A phenylalanine on a helix of the target, nodulation protein S (NodS) from Candidatus Methanoperedens nitroreducens, lies ringed by side chains of an 88-residue minibinder. All the structures here are models, and every effect on binding comes from calculation rather than experiment.

Target: MITHCRWLFKTYFNFKYRMKPDPYQINTSRYEQTKIAKSIEKIRGQKFQNVLEIGCGAGYHTEFLLPFSDRMLCIDNSGEALKRAREKISDERVTFKQLDLVTDNLDEKFDLIFCSEVLYYLDLEQLHAASARIIDWLNTGGTLILVHALIEGKYIERSILKRPGARTIHGLFMESDQLCTIYDTIEKFYRITVLKRR

Starting binder: VPESDYPPELQAGLEAAREVSRRNGFTDDEQGLVMDLVKVSSRIGPPFADAVLNAIRDNSVEALLAAMDAVMDELLFYSDEEIDAMLA

Co-folded model of the target and the binder:
């Protein structure tokens, strides 16, 4: 059974995507375009057979990942976001699926997993469970890209953080003995970490 | 907690949330979301409560979304348990 808090966040995202015409504000946001370009810089020139995008929303990053991909699975918990994504992207290589990282699983493995601006909505226990699943979904030698805002830095005077920010999230993956950190950078407002599965 | 047990100001806010939801044709889930925003913003504090209630009063979906974004961003600093308590 879904908690009231989790229902609140899910319903908020559904409302946001239903009410706001937000088709690729990435195209008009230099910040977002710079962030996605930096996020994929380390995979430039590569091709991946099976790609997972976690938290795809309305498909803002999906188009940037597609040139690197033979097949993409794009997941999000918001049905409204996926409705918009499907209206925008009709490429046969792309499948959109509604999935809750807390409760659901996948029976597939991937050569590239891209996870952006998703995991700080999880509490610490949920994050540990979700991270284990994400690592398990990654093929040996597969690449994981993490991009998250530095929430901790925004509210540094609050010494008690109840949800993990990018430092905690990316640190958890970097400390796994199943992954090797290839690249890690802390930008002014976000962190990008690229890892490979051993 | 029954709604009749809430302070009168909160009860008024919840009724306003229902009215703005009916006026804009929000789904039952979306009405519940707006009502929850009234509850949590009142527990977070006056700047958040004022933003939500002003948006409702003005019948502005754009202002409501902006107030909602601010409230939901602030909720990232609370645990699931604390948020559930605000919603009870």

That phenylalanine is F15. The binder's second and fourth helices cover it and its neighbours, while the end of the fourth helix, the following loop and the fifth helix gather around target R163. The starting design is the first running best.

## L76D and A88E

The L76D/A88E mutant is predicted to be strongly deleterious. Binder L76, in the fourth helix, rests against target F9, Y121 and R163, whereas the terminal A88 has no stable partner. The mutant cannot be placed reliably on the target. Burying a carboxylate among aromatic rings is the likelier cost, although the substitutions are not separated.

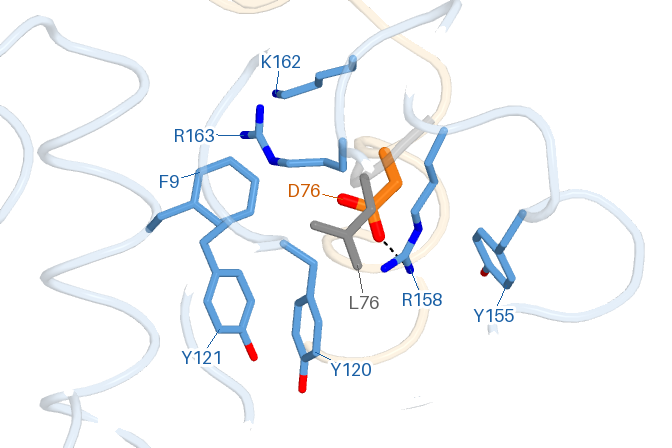
L76D near target F9, Y120, Y121 and R163, with the old side chain gray, the new one orange and target residues blue. The close-ups each come from a single predicted structure, whose polar contacts are dashed; the description keeps to bonds found in a majority of the models.

## E30K and L87S

With E30K and L87S, the design ranks far lower. In the binder's second helix, E30 lies against target F15 and forms a salt bridge with R18; lysine keeps the F15 contact but brings a positive charge up to the arginine. In the fifth helix, serine gives up most of L87's contact with target H4. Binder F26 also loses target M19, and L76 loses F9. Repulsion and poorer packing may both contribute.

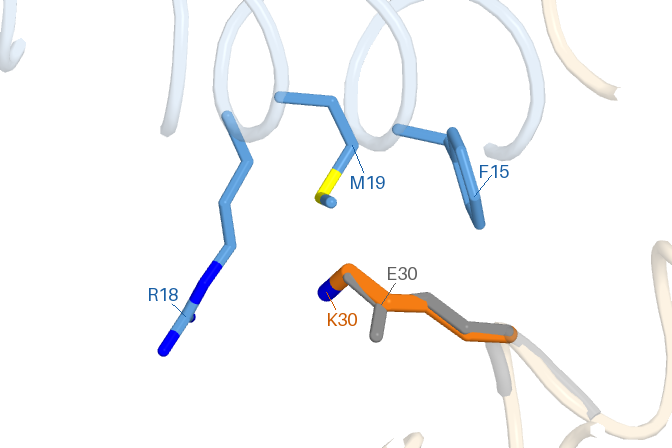
E30K with target F15, R18 and M19.

## D29E and D36A

D29E with D36A is predicted to be neutral, so the running best stands. Both sit in the binder's second helix. The longer E29 retains the contact with target W7, adds a hydrogen bond to it and reaches T11. A36 loses the aspartate's hydrogen bond and packing with target H4, and only grazes W7 and L8. Either gain and loss cancel, or neither matters much.

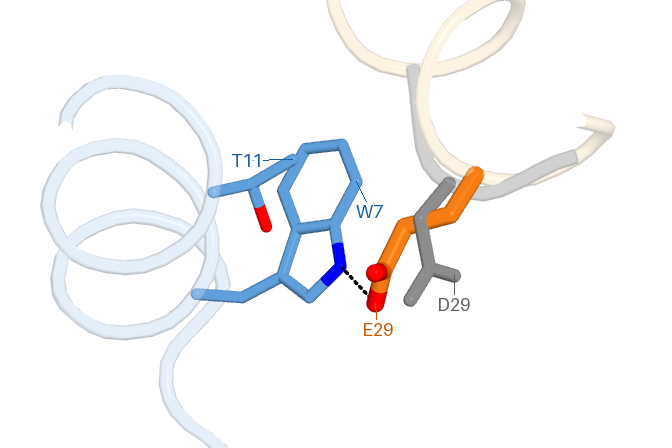
D29E beside target W7 and T11.

## S79I

S79I leaves the ranking essentially unchanged and is not kept. This binder loop serine only brushes target K162 and R163. Isoleucine settles against K162, but a contact with a flexible lysine is probably worth little.

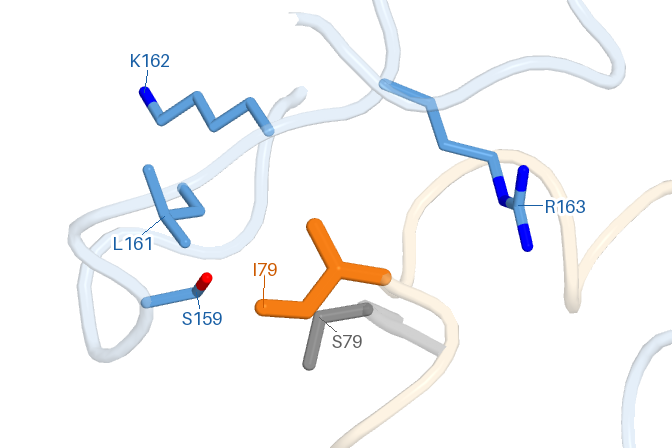
S79I with target S159, L161, K162 and R163.

## L76F

By the model, L76F is about as likely to bind as the running best, which stays. The ring keeps target Y121 and R163, exchanges F9 for Y120 and I151, and the backbone gains a hydrogen bond to that of K162. The pocket seems to accommodate a larger hydrophobe without rewarding it.

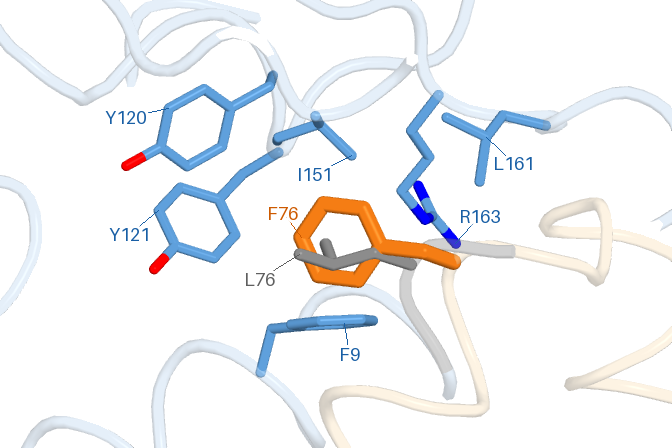
L76F among target F9, Y120, Y121, I151, L161 and R163.

## M72Y

M72Y is predicted to be deleterious. Binder M72, in the fourth helix, nestles against target L8, F9 and Y12. Tyrosine keeps these partners and adds a hydrogen bond to the L8 backbone, while target F9 trades binder L76 for I83. The contacts do not readily explain the loss; perhaps a rigid ring fits less comfortably than a pliable methionine.

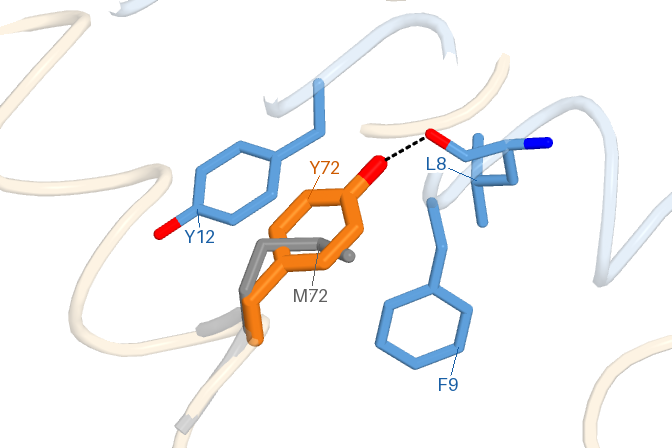
M72Y with target L8, F9 and Y12.

## L33Q and F77R

The L33Q/F77R mutant is much less likely to bind, by the model. Binder L33, in the second helix, sits against target T11, Y12 and F15, and F77, in the fourth, against Y155, R158 and L161. No dependable pose emerges for the mutant. A polar amide in the aromatic patch could be costly, as could an arginine near R158, and their shares cannot be told apart.

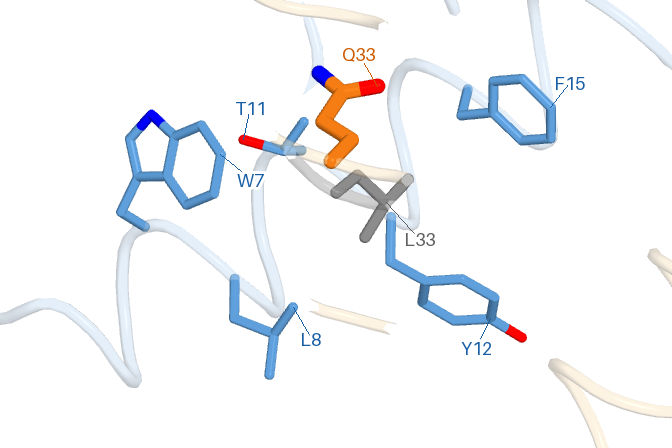
L33Q, overlaid on the earlier design's pose, with target W7, L8, T11, Y12 and F15.

## E74Y and S79L

Pairing E74Y with S79L ranks lower. Binder E74, in the fourth helix, forms a salt bridge with target R158, whereas tyrosine merely skims Y155. L79 finds no lasting partner. Binder Y78 now leans on R158, but E82 loses its salt bridge with target K162. Since position 79 tolerates isoleucine, suspicion falls mainly on removing E74.

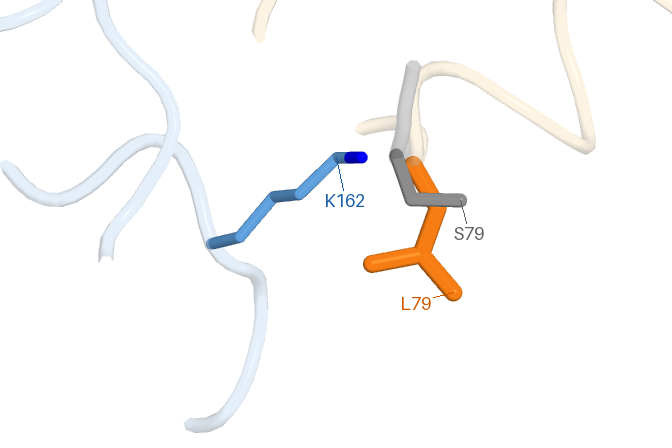
S79L near target K162.

## L76P and F77W

L76P together with F77W is predicted to be severely deleterious. The original side chains engage target F9, Y121 and R163, and Y155, R158 and L161, respectively; the mutant yields no trustworthy complex. Proline removes a backbone hydrogen-bond donor and may distort the fourth helix, while tryptophan may crowd the target loop.

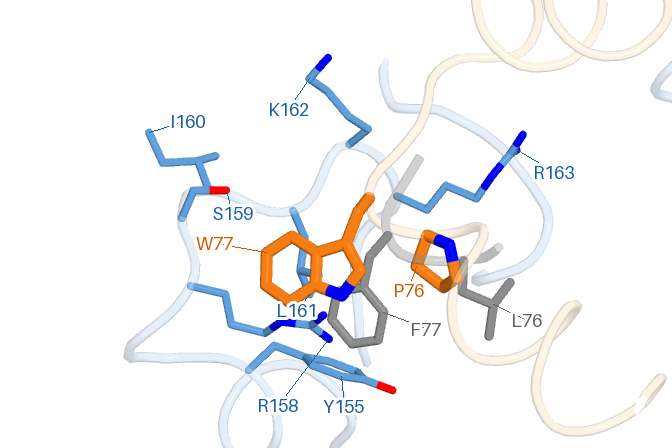
F77W and L76P beside the target stretch including Y155, R158, L161 and R163.

## S79P

S79P is predicted to be neutral and is set aside. Like serine, proline makes only glancing contact with target K162. The salt bridge from binder E82 to K162 disappears with no evident penalty, suggesting that this edge is forgiving.

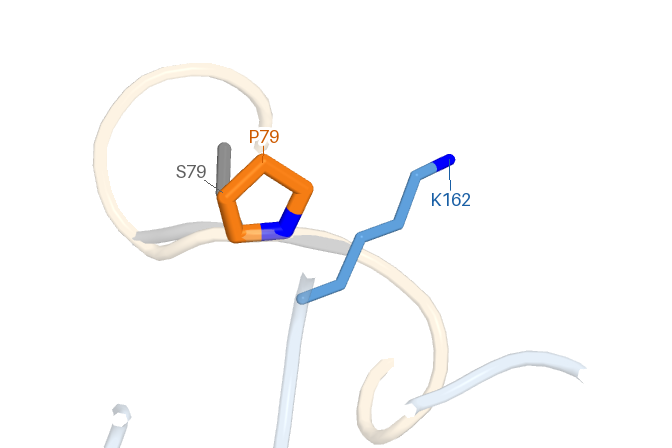
S79P next to target K162.

## G25L

The G25L mutant ranks level with the running best and does not replace it. This binder loop glycine just reaches target R18, and leucine makes no persistent contact. Binder V61 loses target M19 and L65 loses K16, apparently at little cost.

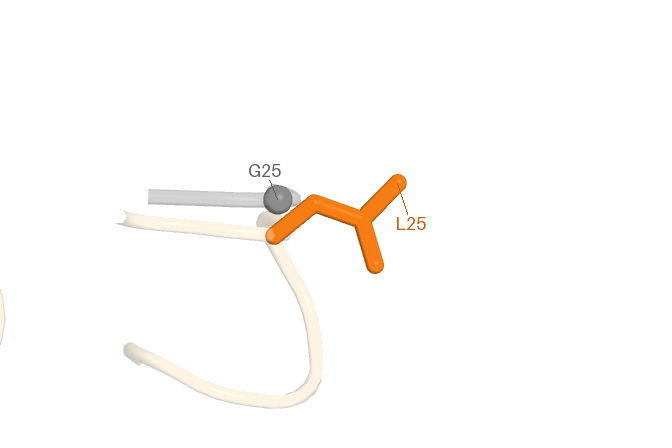
G25L, with no target residue near enough to be drawn.

## D36S and E74I

D36S with E74I is less likely to bind, by the model. Serine abandons the aspartate's hydrogen bond to target H4 and scarcely meets W7 and L8, while binder D29 loses W7. Isoleucine exchanges the R158 salt bridge for packing against target Y155. Both mutants lacking E74 rank lower, which points to that glutamate, though neither isolates it.

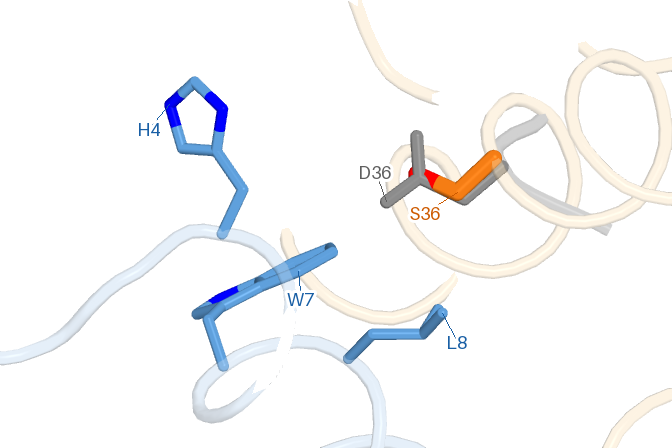
D36S with target H4, W7 and L8.

## E82N

E82N is predicted to make no real difference and is not retained. Asparagine at this fifth-helix position drops the salt bridge with target K162 and gains nothing in return. As S79P suggested, that ion pair appears dispensable.

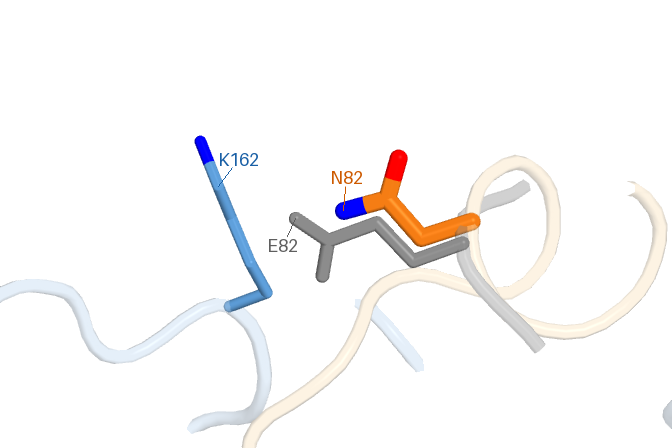
E82N near target K162.

## D80N

D80N is predicted to be beneficial and becomes the running best. Binder D80, in the fifth helix, touches target C5 and forms a salt bridge with R163, but also lies close to the negative D123. Asparagine keeps C5, hydrogen-bonds to R163 and rests against D123. Relief of repulsion is the likely explanation. Elsewhere, binder I83 gains target F9, while V61 loses M19 and F77 loses R158.

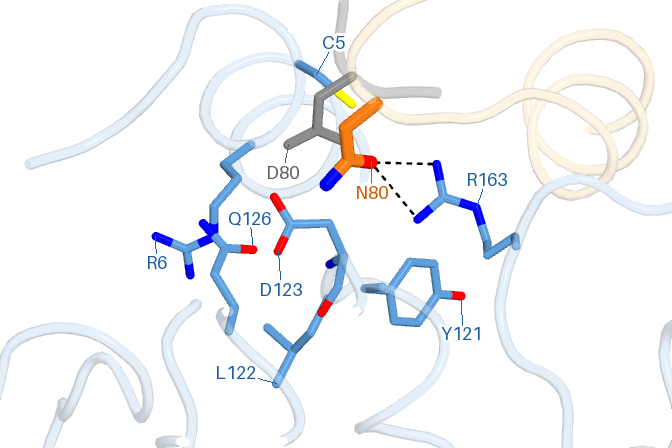
D80N with target residues including C5, D123 and R163.

## F26W and F77A

Added to D80N, the F26W/F77A pair ranks higher and is carried forward. In a binder loop, W26 covers target F15 and M19 as phenylalanine did, with a broader ring, and binder V61 regains M19. Alanine surrenders F77's packing against target I151, Y155 and L161, leaving only a faint touch on Y155. Better coverage by tryptophan or less crowding at 77 could be responsible, but neither substitution is tested alone.

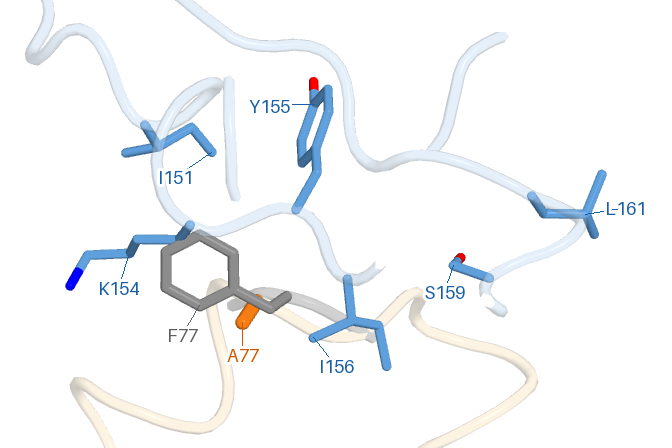
F77A with target residues including I151, Y155 and L161.

## The resulting design

The overall best carries F26W, F77A and D80N. It ranks above the start, and its interface is predicted with confidence.

Final binder: VPESDYPPELQAGLEAAREVSRRNGWTDDEQGLVMDLVKVSSRIGPPFADAVLNAIRDNSVEALLAAMDAVMDELLAYSNEEIDAMLA

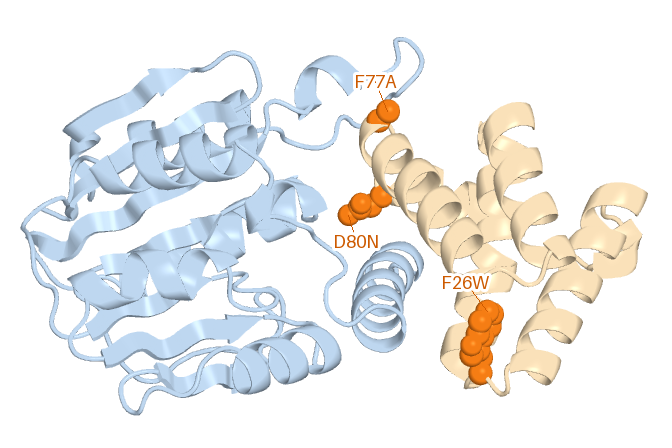
The final complex, target pale blue and binder pale orange, with side chains that differ from the start as orange spheres.

## What this target wants

The predictions favor hydrophobic cover for target F9, Y12, F15 and M19, supplied by an aromatic at binder position 26 and by L33, L65, M68 and M72. Methionine is preferred to tyrosine at 72. Position 76 takes leucine or phenylalanine against target Y121 and R163, whereas 77 can be small, at least alongside W26.

Among the polar positions, the predictions favor a neutral amide at binder 80, between target D123 and R163. On less direct evidence, they favor keeping L87 against target H4 and glutamates at 30 and 74, although the final model lacks the E74 salt bridge and shows binder D73 paired with target K154. Positions 25, 79 and 82 tolerate change but offer no predicted gain. The features to avoid, mostly inferred from paired substitutions, are like charges facing target R18 or D123, polar side chains at binder 33 or 76, and proline in the fourth helix.